The target is an Ltp family lipoprotein from Lactococcus lactis subsp. cremoris: MDGLTGNSLAQTKTAISYLYTGHMSKQGLYDQLTSEYGSQMTVDEANNAINRIDPLVNWNNLAILSAKSYRETGNLTGQALIDQLTSEYGSRFTPEQAQYGVLHIDDEVKSSAIWN

The starting antibody Fv, numbered sequentially along each chain (H: heavy, L: light, target residues unprefixed), is: VH: DVQLQESGPSLVKPSQTLSLTCSVTGDSITNGLWSWIRKFPGNRLEYMGFVKEFGLIYYNPSLKSRISITRDTSKNQYYLDLNSVTTEDTATYYCANDYDGYWGQGTLVTVSA VL: DIVLTQSPATLSVTPGNSVSLSCRASQSISSSLHWYQQKSHESPRLLIKYASTSASGIPSRFSGSGSGTDFTLSINSVETEDFGMYFCQQTKTRPATFGGGTKLEIK

Folding the sequences together gives this model.
């Protein structure tokens, strides 16, 4: 965040806010940032915001948090839970991240653990 | 239990905008995936689009230039607008919660001069 | 778009007998296949989600199986209230698509 000003700072803060509130995958975050009815960033703006935070984000822990939510609200387990986490009608995590999230679903993960 | 109810006009003239409301009770539309689906005469179903958490929108490419889905979280309602309708848009329109598979009763909209 | 082909188009059965309904996808959809029942003048009712997981409140006589491209809905000992239309839906790839349906009717 240091050295960012103006639109770049606001865009990066928006991306971070979605991770905290929505526990989004990288692709889900990109979808939200470029949404016509959401943040309306251009492709370049969304990629730049994501690229700034990508190496700092623990995407596996976001997958754990999303898996916990789907299990609690949708009673999903096993392959159905993995499919919801990876689905274009769900969270759009990578298969590896979804498998990690399900494997570690009972781990304690605080919201601050979205960072490496 | 979640309940969904469609409301709006049953007859729309060609070239006008079809506008429908889905009223949701028993759950908040701020969470989950809330869709519009239509059933044509002859039982063919078409997924039209959704609105989900944080207002993320998806439209079926077949309808992209004509469709709009919006929501009002304070009323717990979401809406469908379909522009420039023709008689081929005559269908029963359903709102649905995709995560749990609950659908409204459906409302027949006829497009006729 | 992913095409879902349901067969047979119509299935006649005597109550008490068992049946299987088929849904075949034009490409792999993993387990992202859902089954709905719709009786006349009613809203669709989710029976099975993700190929084999029963939806809440669904009688145990309904079960689903399959993955990839070939999926089956099985109804063990059909009851009179089971007659109606059955649709499959895939949610792997946008846009979500539905099968053409199988009508289950009394023999």
């Amino acid at each position: 965040m240091d050295g960012l000003t103006g639109n770049s700072l606001a865009q990066t803060k928006t991306a971070i806010s979605y991770l905290y509130t929505g526990h989004m995958s990288k692709q889900g975050l990109y979808d939200q940032l470029t949404s016509e009815y959401g943040s309306q960033m251009t492709v370049d703006e969304a990629n730049n915001a994501i690229n700034r935070i990508d190496p700092l984000v623990n995407w596996n822990n976001l997958a754990i948090l999303s898996a916990k939510s789907y299990r609690e609200t949708g009673n999903l387990t096993g392959q159905a839970l993995i499919d919801q986490l990876t689905s274009e009608y769900g969270s759009r995590f990578t298969p590896e991240q979804a498998q990690y999230g399900v494997l570690h679903i009972d781990d304690e993960v605080k919201s601050s653990a979205i960072w490496n | 239990d979640v309940q969904l109810q469609e409301s709006g006009p049953s007859l729309v003239k060609p070239s006008q905008t079809l506008s429908l409301t889905c009223s949701v009770t028993g759950d908040s539309i701020t969470n989950g995936l809330w869709s519009w689906i239509r059933k044509f005469p002859g039982n063919r179903l078409e997924y039209m689009g959704f609105v989900k958490e944080f207002g993320l929108i998806y439209y079926n490419p077949s309808l992209k230039s004509r469709i709009s889905i919006t929501r009002d979280t304070s009323k717990n309602q979401y809406y469908l607008d379909l522009n420039s309708v023709t008689t081929e848009d005559t269908a029963t329109y359903y709102c649905a919660n995709d995560y749990d598979g609950y659908w409204g009763q459906g409302t027949l909209v006829t497009v006729s001069a | 778009d992913i095409v879902l082909t349901q067969s047979p188009a119509t299935l006649s059965v005597t109550p008490g007998n068992s049946v299987s309904l088929s849904c075949r996808a034009s490409q792999s959809i993993s387990s992202s296949l859902h089954w709905y029942q719709q009786k006349s003048h009613e809203s669709p009712r989710l029976l099975i989600k993700y190929a084999s997981t029963s939806a809440s409140g669904i009688p145990s006589r309904f079960s689903g199986s399959g993955s990839g491209t070939d999926f089956t809905l099985s109804i063990n000992s059909v009851e009179t209230e089971d007659f109606g239309m059955y649709f499959c839906q895939q949610t792997k790839t946008r846009p979500a698509t539905f099968g053409g349906g199988t009508k289950l009717e009394i023999k």

All structures and binding effects described here are computed predictions, not measurements.

## Variant 1

We start with L:Thr53 to Asn and L:Thr91 to Asp, and the predicted verdict is a gain. Position 53 in CDR-L2 still only grazes Ala80, while position 91 in CDR-L3 keeps its backbone hydrogen bond to Ser87 and its contact with Tyr89. L:Lys92 gains a backbone hydrogen bond with Glu88, but L:Lys49 releases Gly74 and Leu76. That trade does not clearly explain the gain. This becomes the template, the design that subsequent changes build on.

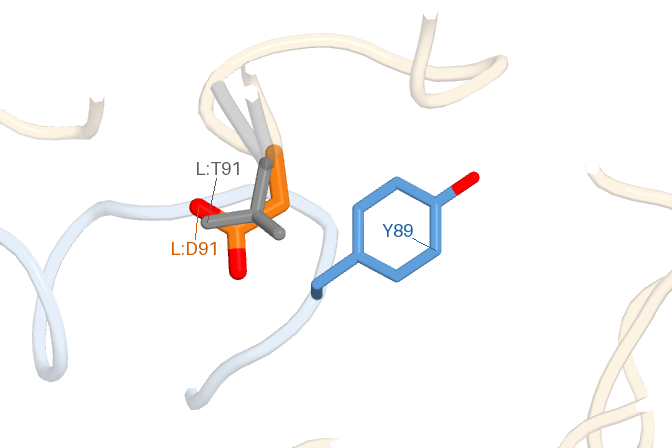
L:Thr91 to Asp beside Tyr89, with the old side chain gray, the new one orange and target residues blue. Throughout, dashed lines are the polar contacts of just the one model drawn; a bond that most other predictions lack is treated as absent in the text.

## Variant 2

Modelling places H:Tyr99 to Phe with L:Ser31 to Gln level with the template. In CDR-H3, Phe settles against Gln84, which Tyr only brushed. In CDR-L1, Gln reaches Gln79 but gives up the serine's side-chain hydrogen bond to Asp83, keeping the backbone one. The effects may cancel, and the template stays.

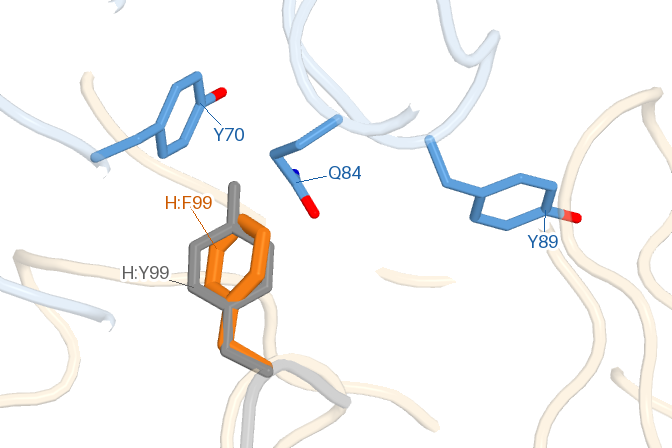
H:Tyr99 to Phe, with Tyr70, Gln84 and Tyr89.

## Variant 3

The variant with H:Phe54 to His, H:Gly55 to Asn and H:Leu56 to Ile is predicted to bind far more weakly than the template. In the template's CDR-H2, H:Phe54 lies against Thr21, Gly22 and Met24, and H:Leu56 against Asp31 and Gln32. The variant finds no reliable pose, so its contacts cannot be read. A more polar ring, or losing glycine's flexibility, could unsettle the loop.

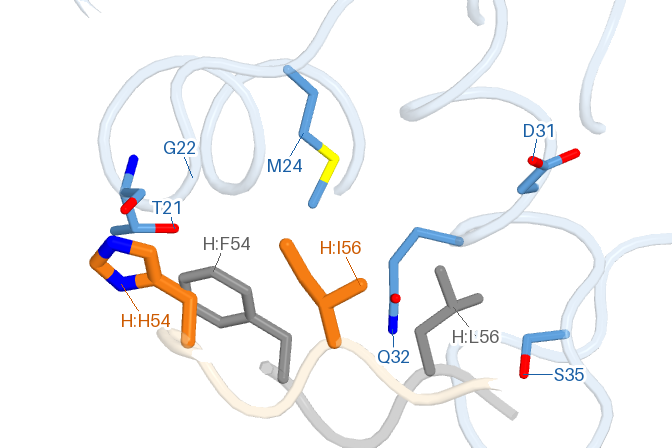
H:Phe54 to His and H:Leu56 to Ile, with Thr21, Gly22, Met24, Asp31 and Gln32.

## Variant 4

Predicted affinity after H:Phe54 to His and L:Ser30 to Arg stands far below the template's. L:Ser30 hydrogen-bonded to Gln79 and Asp83, but again no dependable pose shows what replaces the old contacts. Histidine is common to both collapses, suggesting that the patch around Met24 prefers a nonpolar ring.

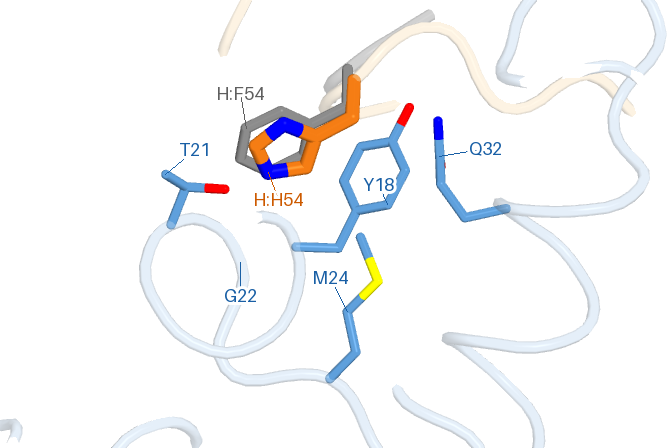
H:Phe54 to His, with Tyr18, Thr21, Gly22, Met24 and Gln32.

## Variant 5

For L:Tyr50 to Asn, L:Asp91 to Ala and L:Lys92 to Tyr, the computed verdict is a loss. L:Tyr50 in CDR-L2 covered Leu76, Ala80 and Asp83 and hydrogen-bonded to Gln84, whereas the short Asn reaches only Ala80. L:Ala91 preserves the old contacts, and L:Tyr92 adds packing against Asp83 and Ser87. The missing ring at 50 is therefore the likeliest cost.

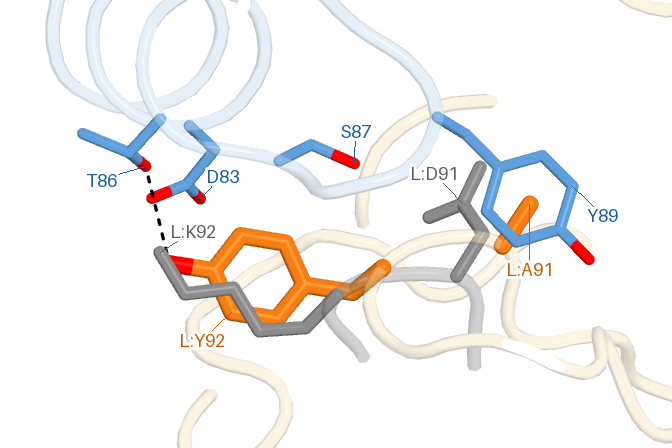
L:Lys92 to Tyr and L:Asp91 to Ala, with Asp83, Thr86, Ser87 and Tyr89.

## Variant 6

The calculation puts L:Ser30 to Arg with L:Tyr50 to Arg below the template. L:Arg30 trades the serine's hydrogen bonds for a salt bridge with Asp83. L:Arg50 still bonds to Gln84 but misses Leu76. Charge pairing apparently does not make up for replacing a rigid aromatic face with a flexible chain.

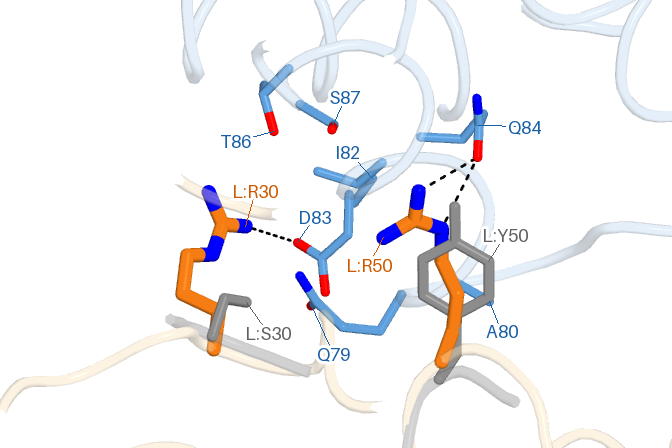
L:Tyr50 to Arg and L:Ser30 to Arg, with Gln79, Ala80, Asp83 and Gln84.

## Variant 7

Combining H:Gly55 to Ser, L:Tyr50 to Ile and L:Thr93 to Asp gives a much weaker predicted binder. No pose is trustworthy. Ile cannot supply tyrosine's hydrogen bond to Gln84, Asp would put negative charge near Glu88, and the CDR-H2 glycine is gone again. Any of these could contribute.

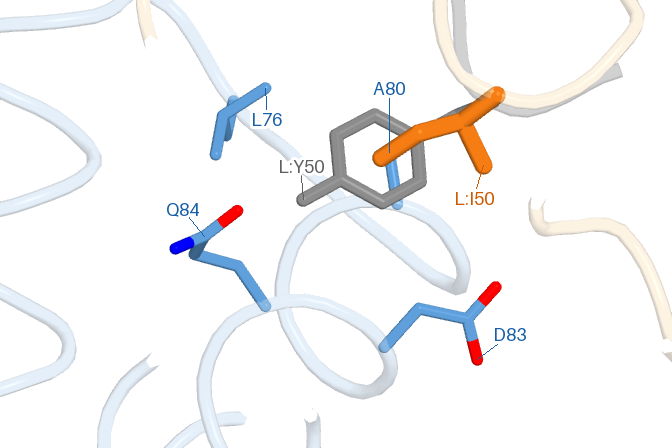
L:Tyr50 to Ile, with Leu76, Ala80, Asp83 and Gln84.

## Variant 8

With H:Phe50 to Leu and L:Ser32 to Val, expected affinity falls below the template's. Leu still meets Tyr89, and Val rests against Asp83, which Ser hardly reached. The contacts alone do not explain the loss, though Tyr89 may prefer an aromatic neighbour at H:50.

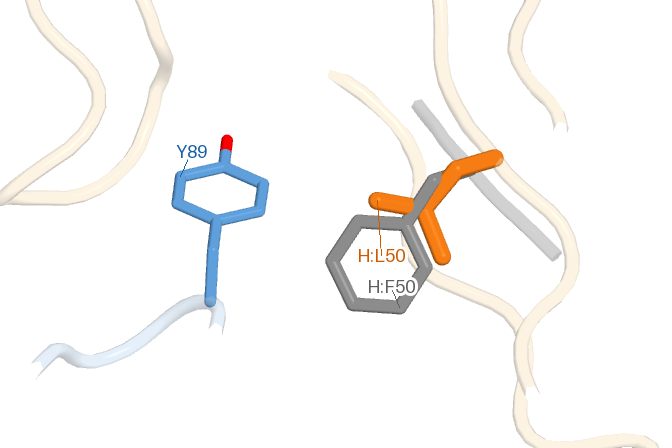
H:Phe50 to Leu, beside Tyr89.

## Variant 9

Next come H:Phe50 to Tyr and L:Pro95 to Phe, with a neutral predicted verdict. H:Tyr50 keeps a ring against Tyr89, while L:Phe95 makes no lasting contact where proline made a faint one. H:Tyr47 and H:Asp98 gain hydrogen bonds to Tyr89, and H:Tyr59 to Tyr37, but L:Arg94 loses its bonds to Glu88 and H:Thr70 leaves Tyr37. This looks like an even exchange, and the template stays.

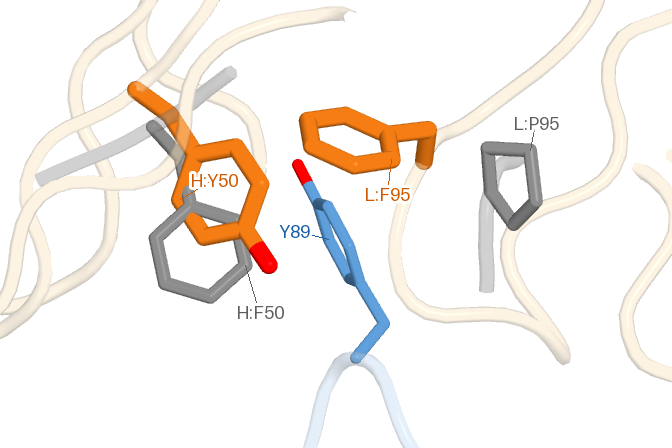
H:Phe50 to Tyr and L:Pro95 to Phe, around Tyr89.

## Variant 10

Modelling places H:Tyr59 to His with H:Tyr99 to Phe above the template. Position 59 stays peripheral, skimming Tyr37 instead of Glu36, and H:Thr70 loses Tyr37. Phe turns the tyrosine's glancing contacts into packing against Gly74, Leu76 and Gln84. Shedding the hydroxyl may let the ring seat better, although the same change gave no net gain in variant 2, with a different partner. Both changes enter the template.

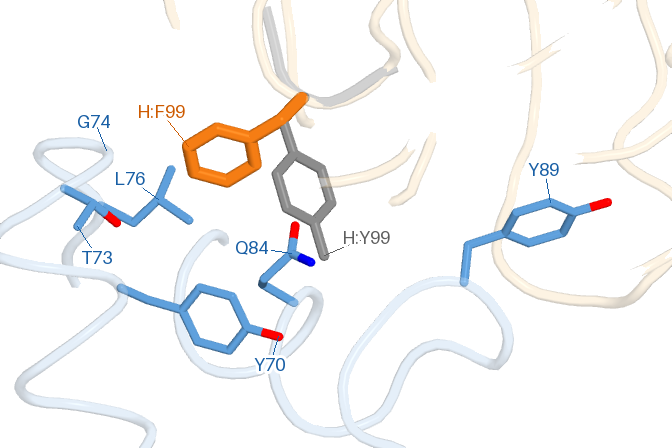
H:Tyr99 to Phe, with Tyr70, Thr73, Gly74, Leu76 and Gln84.

## Variant 11

The variant with H:Glu53 to Gln, H:Asp98 to Thr and H:Asp100 to Gln is a stronger predicted binder than the template. H:Gln100 hydrogen-bonds to the Thr73 backbone, where Asp had no stable contact, and L:Lys49 regains Gly74 and Leu76. H:Gln53 only brushes Thr21 and Gln32, and position 98 remains out of contact. Removing three negative charges may also help against an acidic target. All three changes are kept.

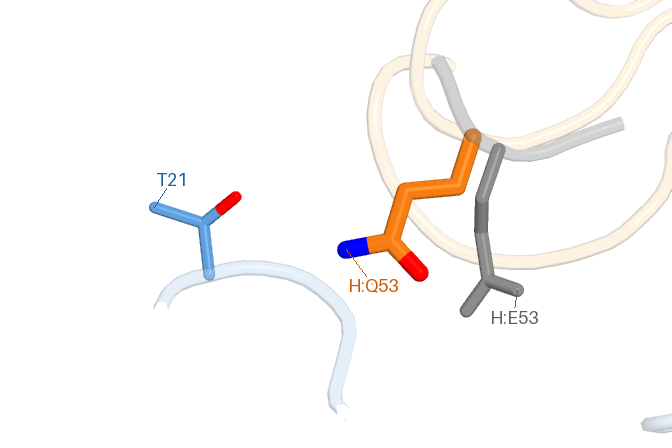
H:Glu53 to Gln, beside Thr21.

## Variant 12

Computed affinity after H:Trp34 to Ser, L:Ser31 to Gly and L:Ser32 to Phe stands above the template's. H:34 makes no steady contact either way. L:Phe32 spreads over Asp83 and Ser87, where serine only grazed Asp83, and L:Asn53 now bonds to the Asn75 backbone and meets Leu76 and Ala80. In exchange, L:30 and L:31 lose their hydrogen bonds to Asp83, L:Lys49 its bond to Gly74, and H:Phe99 its contact with Leu76. The new packing seems to outweigh those losses, and this becomes the template.

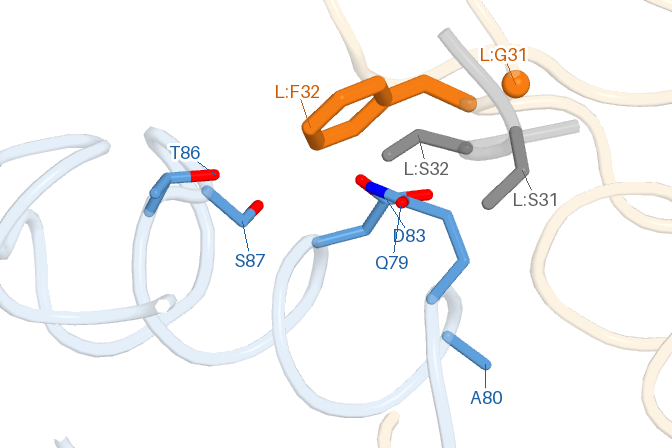
L:Ser31 to Gly and L:Ser32 to Phe, with Gln79, Ala80, Asp83, Thr86 and Ser87.

## Variant 13

For H:His59 to Tyr, H:Phe99 to Glu and H:Gln100 to Arg, the predicted verdict is a loss. H:Tyr59 gains contact with Tyr37. Glu hydrogen-bonds to Tyr70 and Gln84 but abandons the ring's packing against Tyr70, Thr73 and Gly74, while Arg touches Thr73 without glutamine's hydrogen bond. Burying a carboxylate in this uncharged site probably costs more than its bonds return.

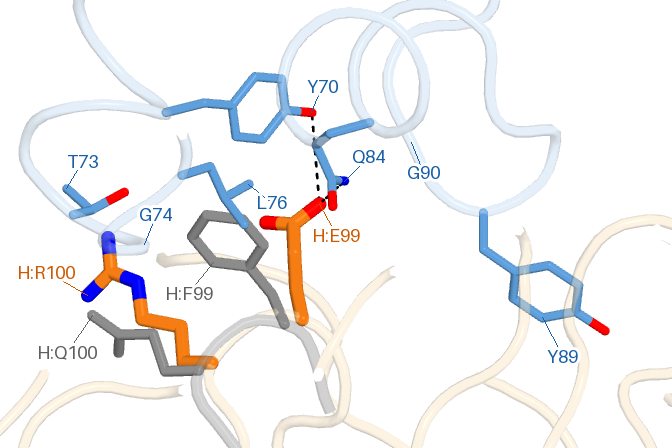
H:Phe99 to Glu and H:Gln100 to Arg, with Tyr70, Thr73, Gly74 and Gln84.

## Variant 14

The calculation puts H:Phe99 to Tyr with L:Phe32 to Val below the template. Tyr keeps the ring's contacts and adds hydrogen bonds to Thr73 and Gly74. Val holds Asp83 but misses Ser87, and L:Asn53 loses its contacts as CDR-L3 regains backbone bonds to Ser87 and Glu88. The smaller residue at L:32 is a plausible cause, though the hydroxyl at H:99 is not cleared.

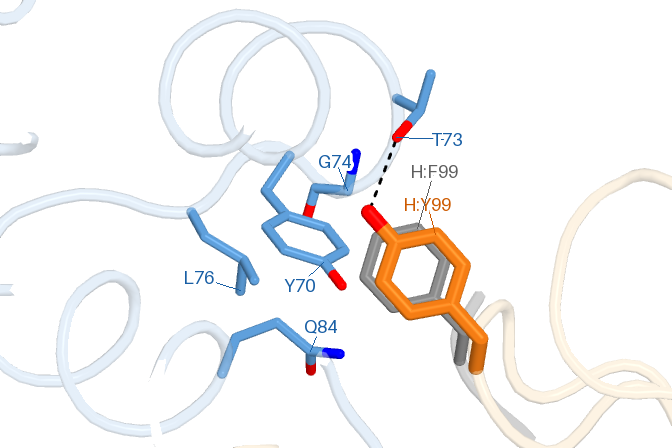
H:Phe99 to Tyr, with Tyr70, Thr73, Gly74, Leu76 and Gln84.

## Variant 15

With H:Ile57 to Trp, L:Phe32 to Ala and L:Ser56 to Asn, the variant is expected to bind far more weakly. Trp adds Glu36 to the existing Tyr37 contact, but Ala scarcely reaches Asp83 and L:Asn56 loses a faint touch on Asn75. L:Arg94 also comes close to the like-charged Arg92. L:Asn53 again disengages, suggesting that the ring at L:32 helps set how the light chain sits.

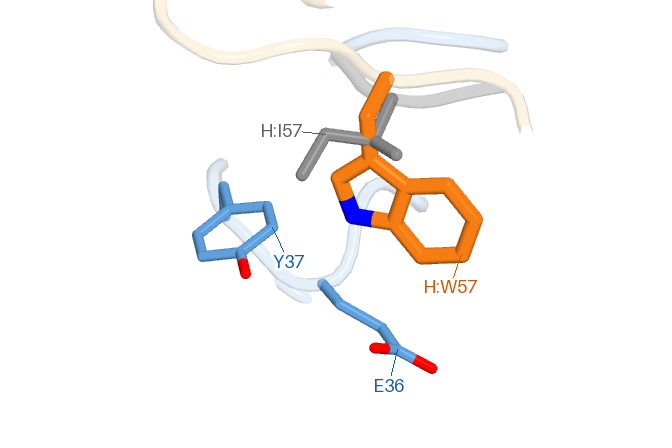
H:Ile57 to Trp, with Glu36 and Tyr37.

## Variant 16

Predicted affinity after H:Phe54 to Asn, L:Tyr50 to Ser and L:Ala55 to Leu stands far below the template's. No convincing pose emerges. L:Ala55 only skimmed Asn75, so the likelier cause is replacing two well-packed rings, one by Met24 and one by Leu76, with small polar groups.

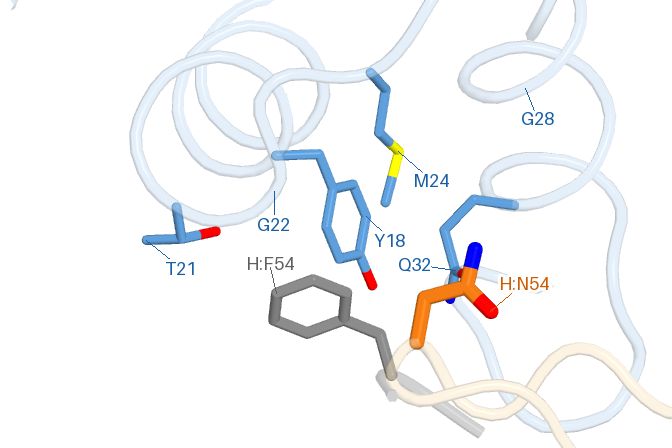
H:Phe54 to Asn, laid onto the template's pose, with Tyr18, Thr21, Gly22, Met24 and Gln32.

## The resulting design

The best design is variant 12, which also carries the changes from variants 1, 10 and 11. It is predicted to bind far better than the starting antibody, with a confidently modelled interface.

Its sequence is: VH: DVQLQESGPSLVKPSQTLSLTCSVTGDSITNGLSSWIRKFPGNRLEYMGFVKQFGLIYHNPSLKSRISITRDTSKNQYYLDLNSVTTEDTATYYCANTFQGYWGQGTLVTVSA VL: DIVLTQSPATLSVTPGNSVSLSCRASQSISGFLHWYQQKSHESPRLLIKYASNSASGIPSRFSGSGSGTDFTLSINSVETEDFGMYFCQQDKTRPATFGGGTKLEIK

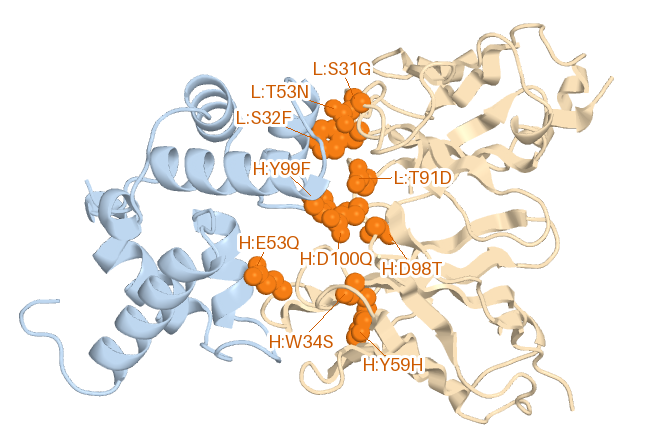
The final complex, target pale blue and binder pale orange, with side chains that differ from the start as orange spheres.

## What the target wants

The predictions favor aromatic rings at several separate sites. H:Phe54 covers Tyr18, Thr21, Gly22 and Met24. L:Tyr50 lies along Leu76, Ala80 and Asp83 and hydrogen-bonds to Gln84. H:Phe99 sits among Tyr70, Thr73, Gly74 and Gln84, and L:Phe32 spans Asp83 and Ser87. The target's own Tyr89 is enclosed by H:Leu33, H:Tyr47, H:Phe50, L:Asp91, L:Arg94 and L:Ala96, and Phe or Tyr appears acceptable at H:50.

Around these, the models favor polar side chains that reach the target's backbone: H:Gln100 to Thr73, L:Asn53 to Asn75, H:Lys52 to Gly90 and L:Arg94 to Glu88.

They argue against polar replacements at H:54, giving up L:Tyr50 or H:Gly55, shrinking L:Phe32, and putting a charge at H:99. Extra hydrogen bonds or a salt bridge did not rescue variants that lost ring packing. Since every variant combines changes, these preferences are inferred from recurring patterns, with no single change tested alone.